A phenylalanine on a strand, with glutamates nearby, marks the site this 63-residue minibinder faces on elongation factor P from a Bacteroidota bacterium. All structures and binding outcomes here are computed predictions, with no measurements behind them.

Target sequence: MAQAVDITNGMILRLEGELYEVVEFLHVKPGKGNPYVATRLKNVITGRVFERNFPSGVRIEPVRVERRPCQYLYTDGELYHFMEEGSFEQFSATRDQVRGVEFLTENQACEALWDADTETLLFVELPQFVVLEVVEAEMAVKGDSVTNILKNAVLASGARIKVPLFVEAGDKVKVDTRKKEYIERVKA

Starting binder: EFEYFRQNPEYLLPPQRAFLRGEPVYLSDRQRRNLRRAIAAARRAGNTEYADFLEAMLRRARR

The two are predicted to dock like this:
């Protein structure tokens, strides 16, 4: 039996028939009143975030999470379709259910997080690091100014990121899909 | 054969990487049915290279 005092970041809770991810929490001991856990909760389906306080001793319903490797197949313009490893069963996710979606390219291997008890998709995550080709990059400005050490680039996925001035179209770059940042140029 | 995936193995799941290395792949009848559906979906979406890869894996798989 789990209680609100057990809440941690990343825990998925079932609350009033819906699923929420704990994105922040804080244990509070007010001068008057009973201790509680202040949380920011993200609805797994809609992505909406709101704040909720739980008395520290109240029961909560954590969800058993199972991580299942999968691969991106295609989009039909509304949903993103994936294939599960091993079974080759297909499933779909909304854009908001795909974390790092702007870096998604065809065939991308991902990880789907499932509620193991209900067989409900929570979300799909791209790997933290992916390698993508730069399809457009701003021209580097020659001179003795160093105020612009980064420039805009467009990746093969359509994502727009800042890259060092030496990066050019045609280069492959490693990016952090969580921070949405350039990491390094990769040998061809 | 399949040079794109040899250069970009991160786009493949571990069993698909094993296939690319020449290791035998074993598929049940259910897995084969699901894989045929995935091949058709990839072709409809224009992902021809991946569809060809999956089809080769299906053709060469053992029971």
């Amino acid at each position: 039996m789990a209680q609100a005092v057990d809440i941690t970041n990343g825990m998925i809770l079932r609350l009033e028939g819906e699923l929420y991810e704990v994105v922040e929490f804080l244990h509070v001991k007010p001068g008057k009143g009973n201790p509680y856990v202040a949380t920011r909760l993200k609805n797994v389906i809609t992505g909406r975030v709101f704040e909720r306080n739980f008395p520290s001793g109240v029961r909560i319903e954590p969800v058993r999470v199972e991580r299942r490797p999968c691969q991106y197949l295609y989009t039909d313009g509304e949903l993103y379709h994936f294939m599960e490893e091993g079974s080759f069963e297909q499933f779909s996710a909304t854009r908001d259910q795909v974390r790092g979606v702007e870096f998604l390219t065809e065939n991308q291997a991902c990880e789907a997080l499932w509620d193991a008890d209900t067989e409900t998709l929570l979300f799909v995550e791209l790997p933290q690091f992916v390698v993508l080709e730069v399809v457009e990059a701003e021209m580097a400005v020659k001179g003795d100014s160093v105020t612009n050490i980064l420039k805009n680039a467009v990746l093969a996925s359509g994502a727009r990121i800042k890259v060092p001035l030496f990066v050019e179209a045609g280069d492959k770059v490693k990016v952090d899909t969580r921070k949405k940042e350039y990491i390094e140029r990769v040998k061809a | 054969e399949f040079e794109y995936f040899r250069q970009n193995p991160e786009y493949l799941l571990p069993p698909q990487r094993a296939f690319l290395r020449g290791e035998p792949v074993y598929l049940s009848d259910r897995q084969r049915r699901n894989l045929r559906r995935a091949i058709a979906a990839a072709r409809r979406a224009g992902n021809t290279e991946y569809a060809d890869f999956l089809e080769a894996m299906l053709r060469r798989a053992r029971r």

That phenylalanine is the target's F88, contacted at the start by binder residues L27, Q31, N34, L35 and M57. Elsewhere, the binder's Y11, Q16 and Y50 hydrogen-bond to target Q71. Every substitution is made in the binder, and each trial builds on the reference, meaning the best design so far.

## Trial 1

Binder Y4 has no steady target contact, while A41 rests on target Y74. Does Y4S+A41L damage the interface?

Yes, predicted binding suffers, and the starting design remains the reference. L41 reaches target Q90 as well as Y74, and S4 stays uninvolved. Binder P14 and N34 gain contacts, while Y11 leaves target N107. These changes do not clearly explain the decline.

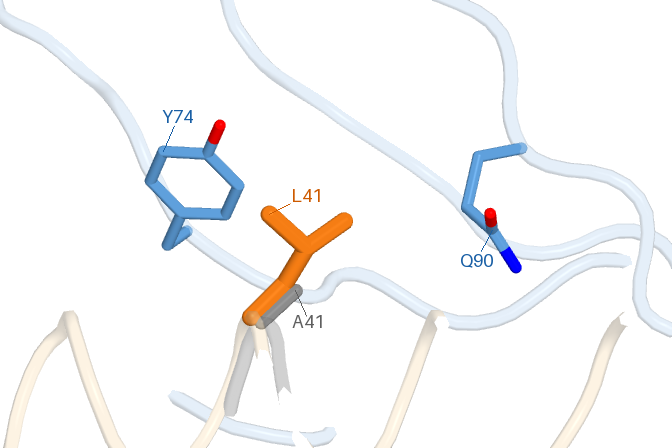
A41L is shown with the old side chain gray, the new one orange, and target Y74 and Q90 blue. In every panel, a dashed line is a polar contact in that particular model; the text goes by what most predictions agree on, which may be fewer bonds.

## Trial 2

Binder Q31 and N34 touch target F88 and hydrogen-bond to the backbone of G86 and S87, respectively. Binder Y50 bonds to target Q71 and lies against L73 and N107. Does Q31D+N34D+Y50H make a better or a worse binder?

A far worse one, by prediction, so it is dropped. No reliable bound arrangement emerges. Aspartate cannot donate hydrogen bonds as the amides do, and target E85 and E89 may repel it, though Y50H could also contribute.

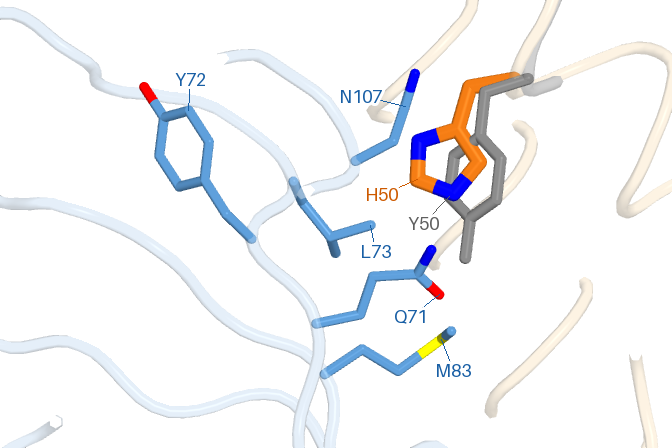
Y50H is overlaid on the earlier pose beside target Q71, L73 and N107.

## Trial 3

Binder R30 forms a salt bridge with target E89, and binder L35 presses against target F88. Does R30P+L35I improve complementarity?

No, modelled binding worsens, and the reference stands. I35 still meets target F88, but P30 has no steady partner. Losing the salt bridge is a plausible cause, and proline or the branched isoleucine may also suit the helix less well.

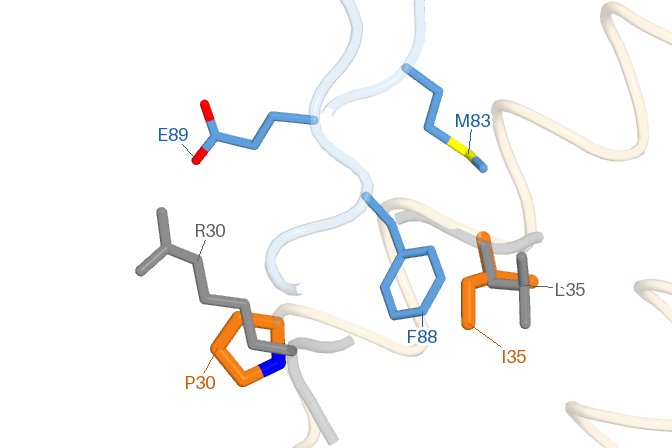
R30P and L35I appear with target M83, F88 and E89.

## Trial 4

Binder N34 bonds to the backbone of target S87, while binder A38 only grazes target L73, M83 and Q90. Does N34K+A38M bring stronger binding than the reference?

No, predicted binding weakens sharply, and neither substitution is kept. The binder cannot be placed with confidence. Both new side chains are longer, so crowding may compound the removal of the asparagine's hydrogen bond.

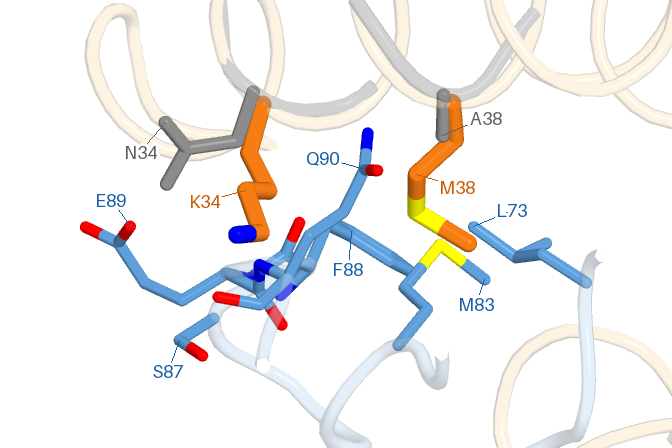
N34K and A38M are overlaid on the earlier pose near target L73, M83, S87 and F88.

## Trial 5

Binder N34 sits against target S87, F88 and E89, and binder A41 against target Y74. How would a version differing only by N34S+A41Y compare in affinity?

Its expected affinity is much lower, with no dependable pose, so the reference stays. Serine may be too short to reach the target backbone, and tyrosine may be too bulky for the alanine's place.

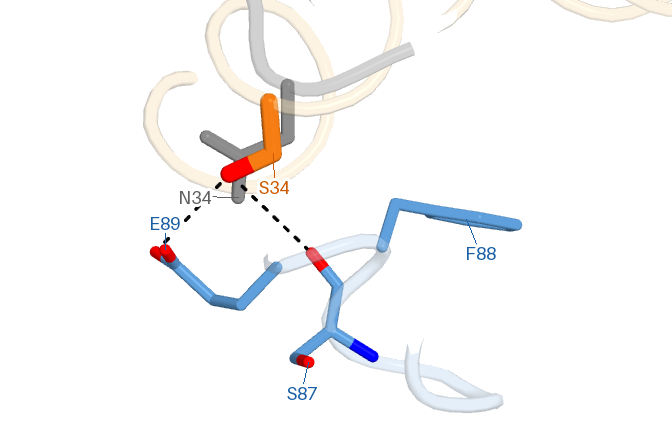
N34S appears beside target S87, F88 and E89.

## Trial 6

Binder L12 brushes target Q71, binder Q16 hydrogen-bonds to it, and binder N34 bonds to the backbone of target S87. True or false: L12F+Q16Y+N34H would favor binding?

False; it is predicted to disfavor binding heavily and is discarded. The binder's placement becomes uncertain. Rings may fit poorly where amides made hydrogen bonds, but no single substitution can be blamed.

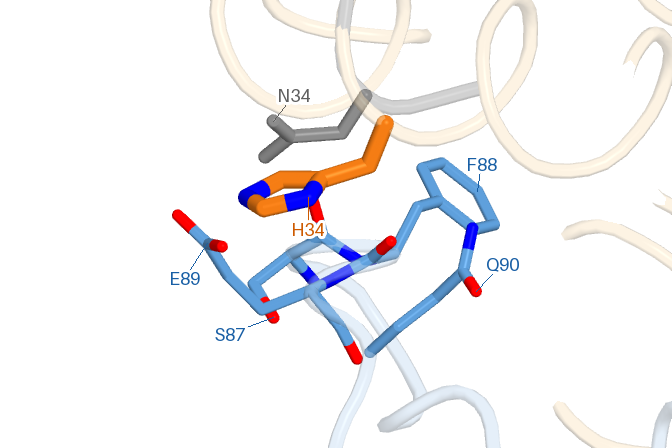
N34H is overlaid on the earlier pose with target S87, F88, E89 and Q90.

## Trial 7

Binder P15 leans on target E85, and binder L35 on target F88. Does P15K+L35Y harm the interface?

Yes, computed binding suffers greatly, and the reference is unchanged. There is no trustworthy pose to inspect. Lysine would seem compatible with a nearby glutamate, which casts suspicion on tyrosine crowding target F88, though the two effects are not separated.

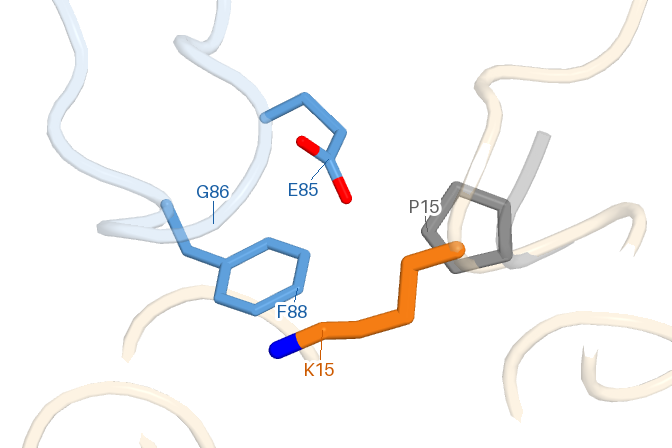
P15K appears with target E85, G86 and F88.

## Trial 8

Binder P14 scarcely reaches target E85, while its neighbor P15 rests against it. Does P14A+P15Q give a better or a worse binder?

A better binder is predicted, and it becomes the reference. A14 and Q15 both hydrogen-bond to target E85 through their backbones, although binder N34 loses its contact with target E89. Proline lacks a backbone NH, so replacing the pair probably frees donors at the start of this helix to meet the carboxylate.

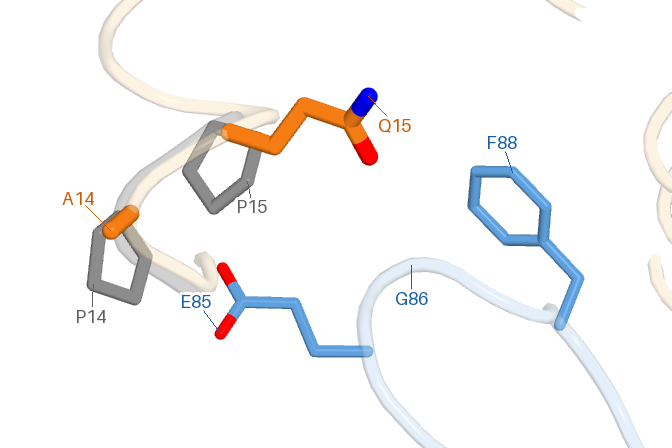
P14A and P15Q appear with target E85, G86 and F88.

## Trial 9

Binder F5 grazes target N107, binder L12 skims target Q71 and A109, and binder M57 lies against target F88. Does F5H+L12I+M57A improve the fit?

No, predicted binding is far worse, and the variant is set aside. The pose shifts: H5 and A57 lack steady contacts, I12 meets target G86, and binder Q15 and Q16 gain contacts with target F88 and M83, respectively. Binder Y11 loses target Q71, N107 and Q108. Removing hydrophobic bulk beside F88 may help unseat the binder, as may the other substitutions.

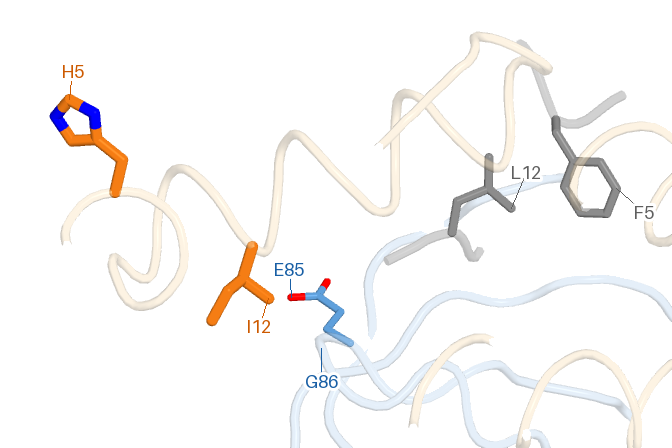
L12I and F5H appear with target E85 and G86, the old binder overlaid on the new pose.

## Trial 10

Binder A38 lightly touches target M83 and Q90, and binder M57 contacts target F88. Does A38G+M57L bring about stronger binding?

No; modelled binding roughly matches the reference, which is retained. G38 and L57 keep their predecessors' contacts. Binder Y50 and L54 gain target M83, while binder A41 loses target Y74. Leucine apparently supplies much the same hydrophobic surface as methionine.

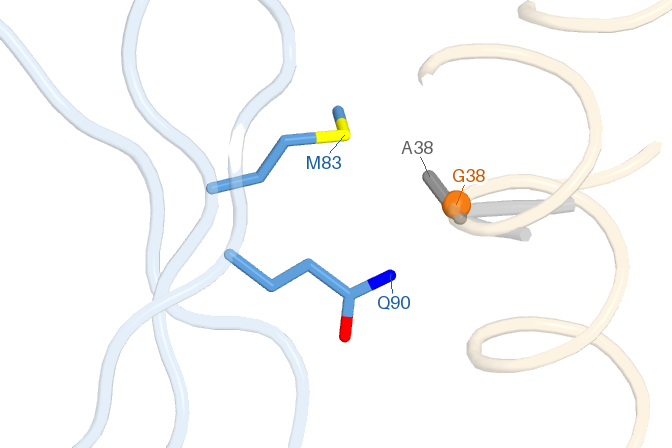
A38G appears beside target M83 and Q90.

## Trial 11

Binder Q31 bonds to the backbone of target G86 and touches F88, while binder A45 rests on target Y74. How would affinity compare after Q31N+A45Q?

It is predicted to be much lower, so neither substitution carries forward. No convincing complex forms in the prediction. Asparagine keeps the amide but is a carbon shorter, perhaps too short for that bond, and Q45 may crowd target Y74.

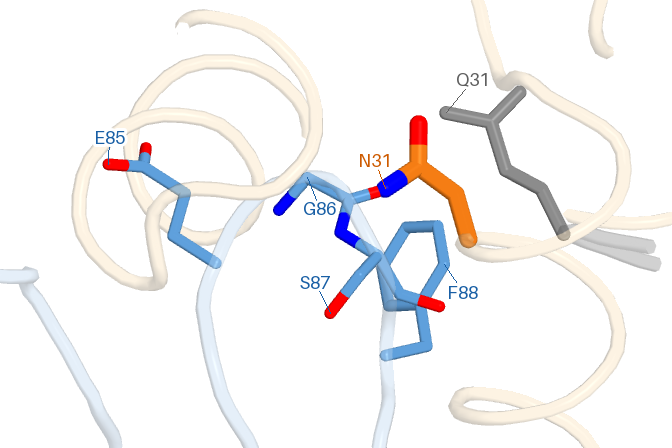
Q31N is overlaid on the earlier pose near target G86, S87 and F88.

## Trial 12

Binder F5 brushes target N107, the backbone of binder A14 bonds to target E85, and binder Q31 engages target G86 and F88. True or false: F5M+A14I+Q31E would favor binding?

False; computed binding falls steeply, the pose is unresolved, and the reference holds. Glutamate has glutamine's reach but lacks its donor, and it brings negative charge toward an acidic patch. That may explain the loss, as might added bulk at binder position 14.

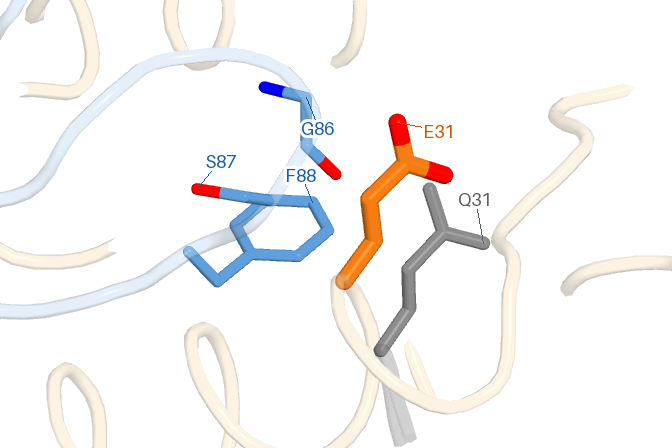
Q31E is overlaid on the earlier pose beside target G86, S87 and F88.

## Trial 13

Binder E10 grazes target A109, and binder R60 has no steady partner on the target. Binder Y11 bonds through its backbone to target Q71 and lies against N107 and Q108. Does E10G+Y11R+R60E damage the interface?

No, it is predicted to benefit binding, and this becomes the reference. R11 keeps the bond to target Q71 and adds hydrogen bonds to T105, N107, Q108 and the backbone of E106, plus a backbone-to-backbone bond with A109. G10 touches only lightly, and E60 stays uninvolved.

Binder Q15 trades target E85 for G86 and F88, and binder N34 regains target E89, while binder L13 and N47 lose links to target A109 and N107, respectively. Arginine's reach and many donors probably suit this polar loop, perhaps helped by glycine's flexibility, but its contribution is not isolated.

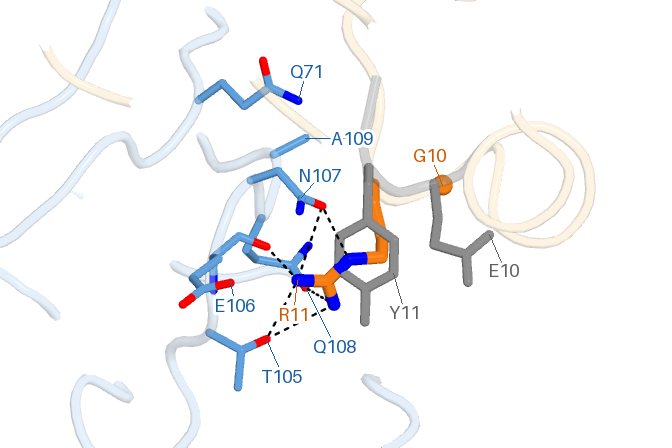
Y11R and E10G appear with target Q71 and T105 through A109.

## Trial 14

Binder R11 bonds along target T105 to A109, binder N34 bonds to target S87, and binder L54 contacts target M83. Does R11H+N34Y+L54W make the binder better or worse?

Far worse, the prediction says, with no credible placement, so the reference remains. Histidine probably cannot span arginine's network, and the large rings at binder positions 34 and 54 may obstruct close approach.

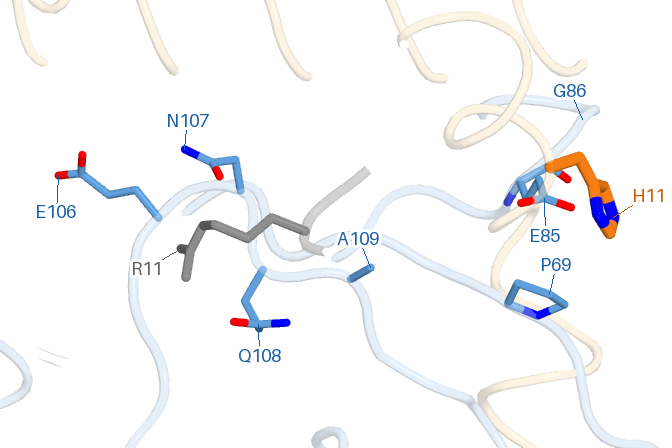
R11H is overlaid on the earlier pose near target E106, N107, Q108 and A109.

## Trial 15

Binder F5 rests on target N107, and binder R37 skims target Q90. Binder Y50 hydrogen-bonds to target Q71 and nestles against it, L73 and N107. Does F5L+R37N+Y50W improve complementarity?

No, modelled binding worsens greatly, and the variant is dropped. W50 still touches target Q71 and N107 but loses the hydrogen bond and L73. L5 and N37 make only glancing contact, and binder R11 and Q15 lose contacts too. The missing tyrosine hydroxyl is a likely contributor.

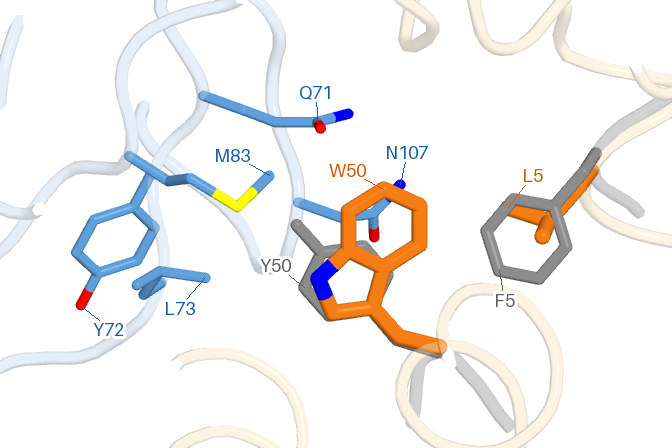
Y50W and F5L appear with target Q71, L73 and N107.

## Trial 16

Binder L27 and Q31 both touch target F88, and Q31 also bonds to the backbone of target G86. Does L27Q+Q31Y bring stronger binding?

No, expected binding is much weaker, and the reference is kept. Y31 stays against target F88 without the hydrogen bond, and Q27 makes no steady contact. Binder R11 and L54 also lose packing against target Q108 and M83. Giving up both a hydrophobic contact and a backbone anchor probably accounts for the decline.

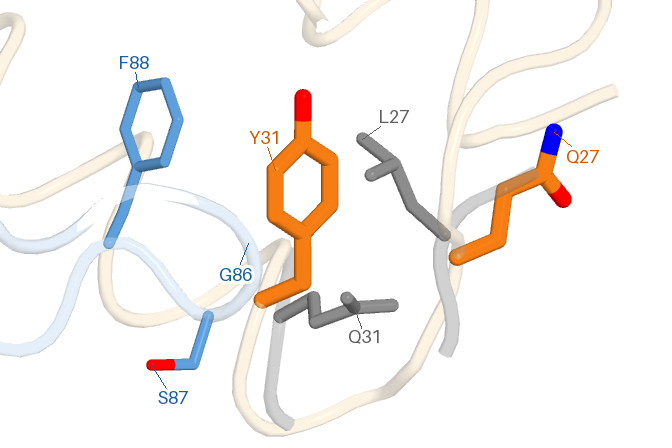
Q31Y and L27Q appear with target G86, S87 and F88.

## What does this target want from a binder?

The best design comes from trial 13 and carries E10G+Y11R+P14A+P15Q+R60E. It is predicted to bind far better than the start, with a confidently modelled interface.

Final binder: EFEYFRQNPGRLLAQQRAFLRGEPVYLSDRQRRNLRRAIAAARRAGNTEYADFLEAMLREARR

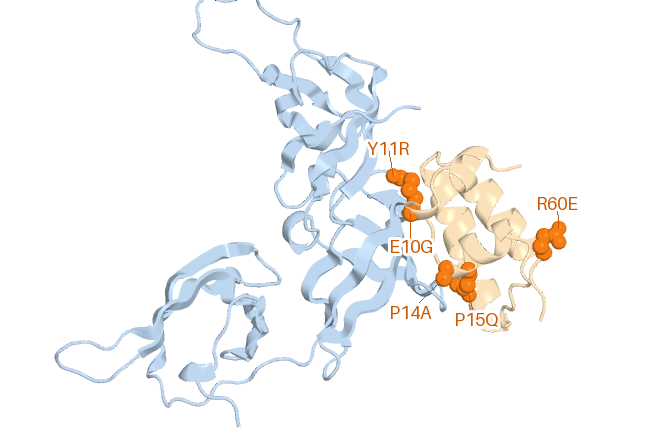
The final complex shows the target pale blue, the binder pale orange, and side chains that differ from the start as orange spheres.

The predictions favor hydrophobic side chains at binder positions 27, 35 and 57 around target F88, with methionine or leucine serving at 57. Beside them, they favor binder Q31 and N34, whose amides reach the target backbone, and a positive charge at 30 for target E89. Every variant altering 31 or 34 fares far worse, though always alongside other substitutions.

They also favor a free backbone NH at binder position 14 for target E85, glutamine at 15, and arginine at 11 for the target's T105 to A109 stretch. Binder Q16 and Y50 supply hydrogen bonds to target Q71, and small residues at binder positions 38, 41 and 45 fit against target L73 and Y74.

Because the substitutions come in groups, each preference is an inference. On that footing, the predictions argue against acids at binder positions 31 and 34, bulky replacements where the fit is already close, and thinning the hydrophobic cover over target F88.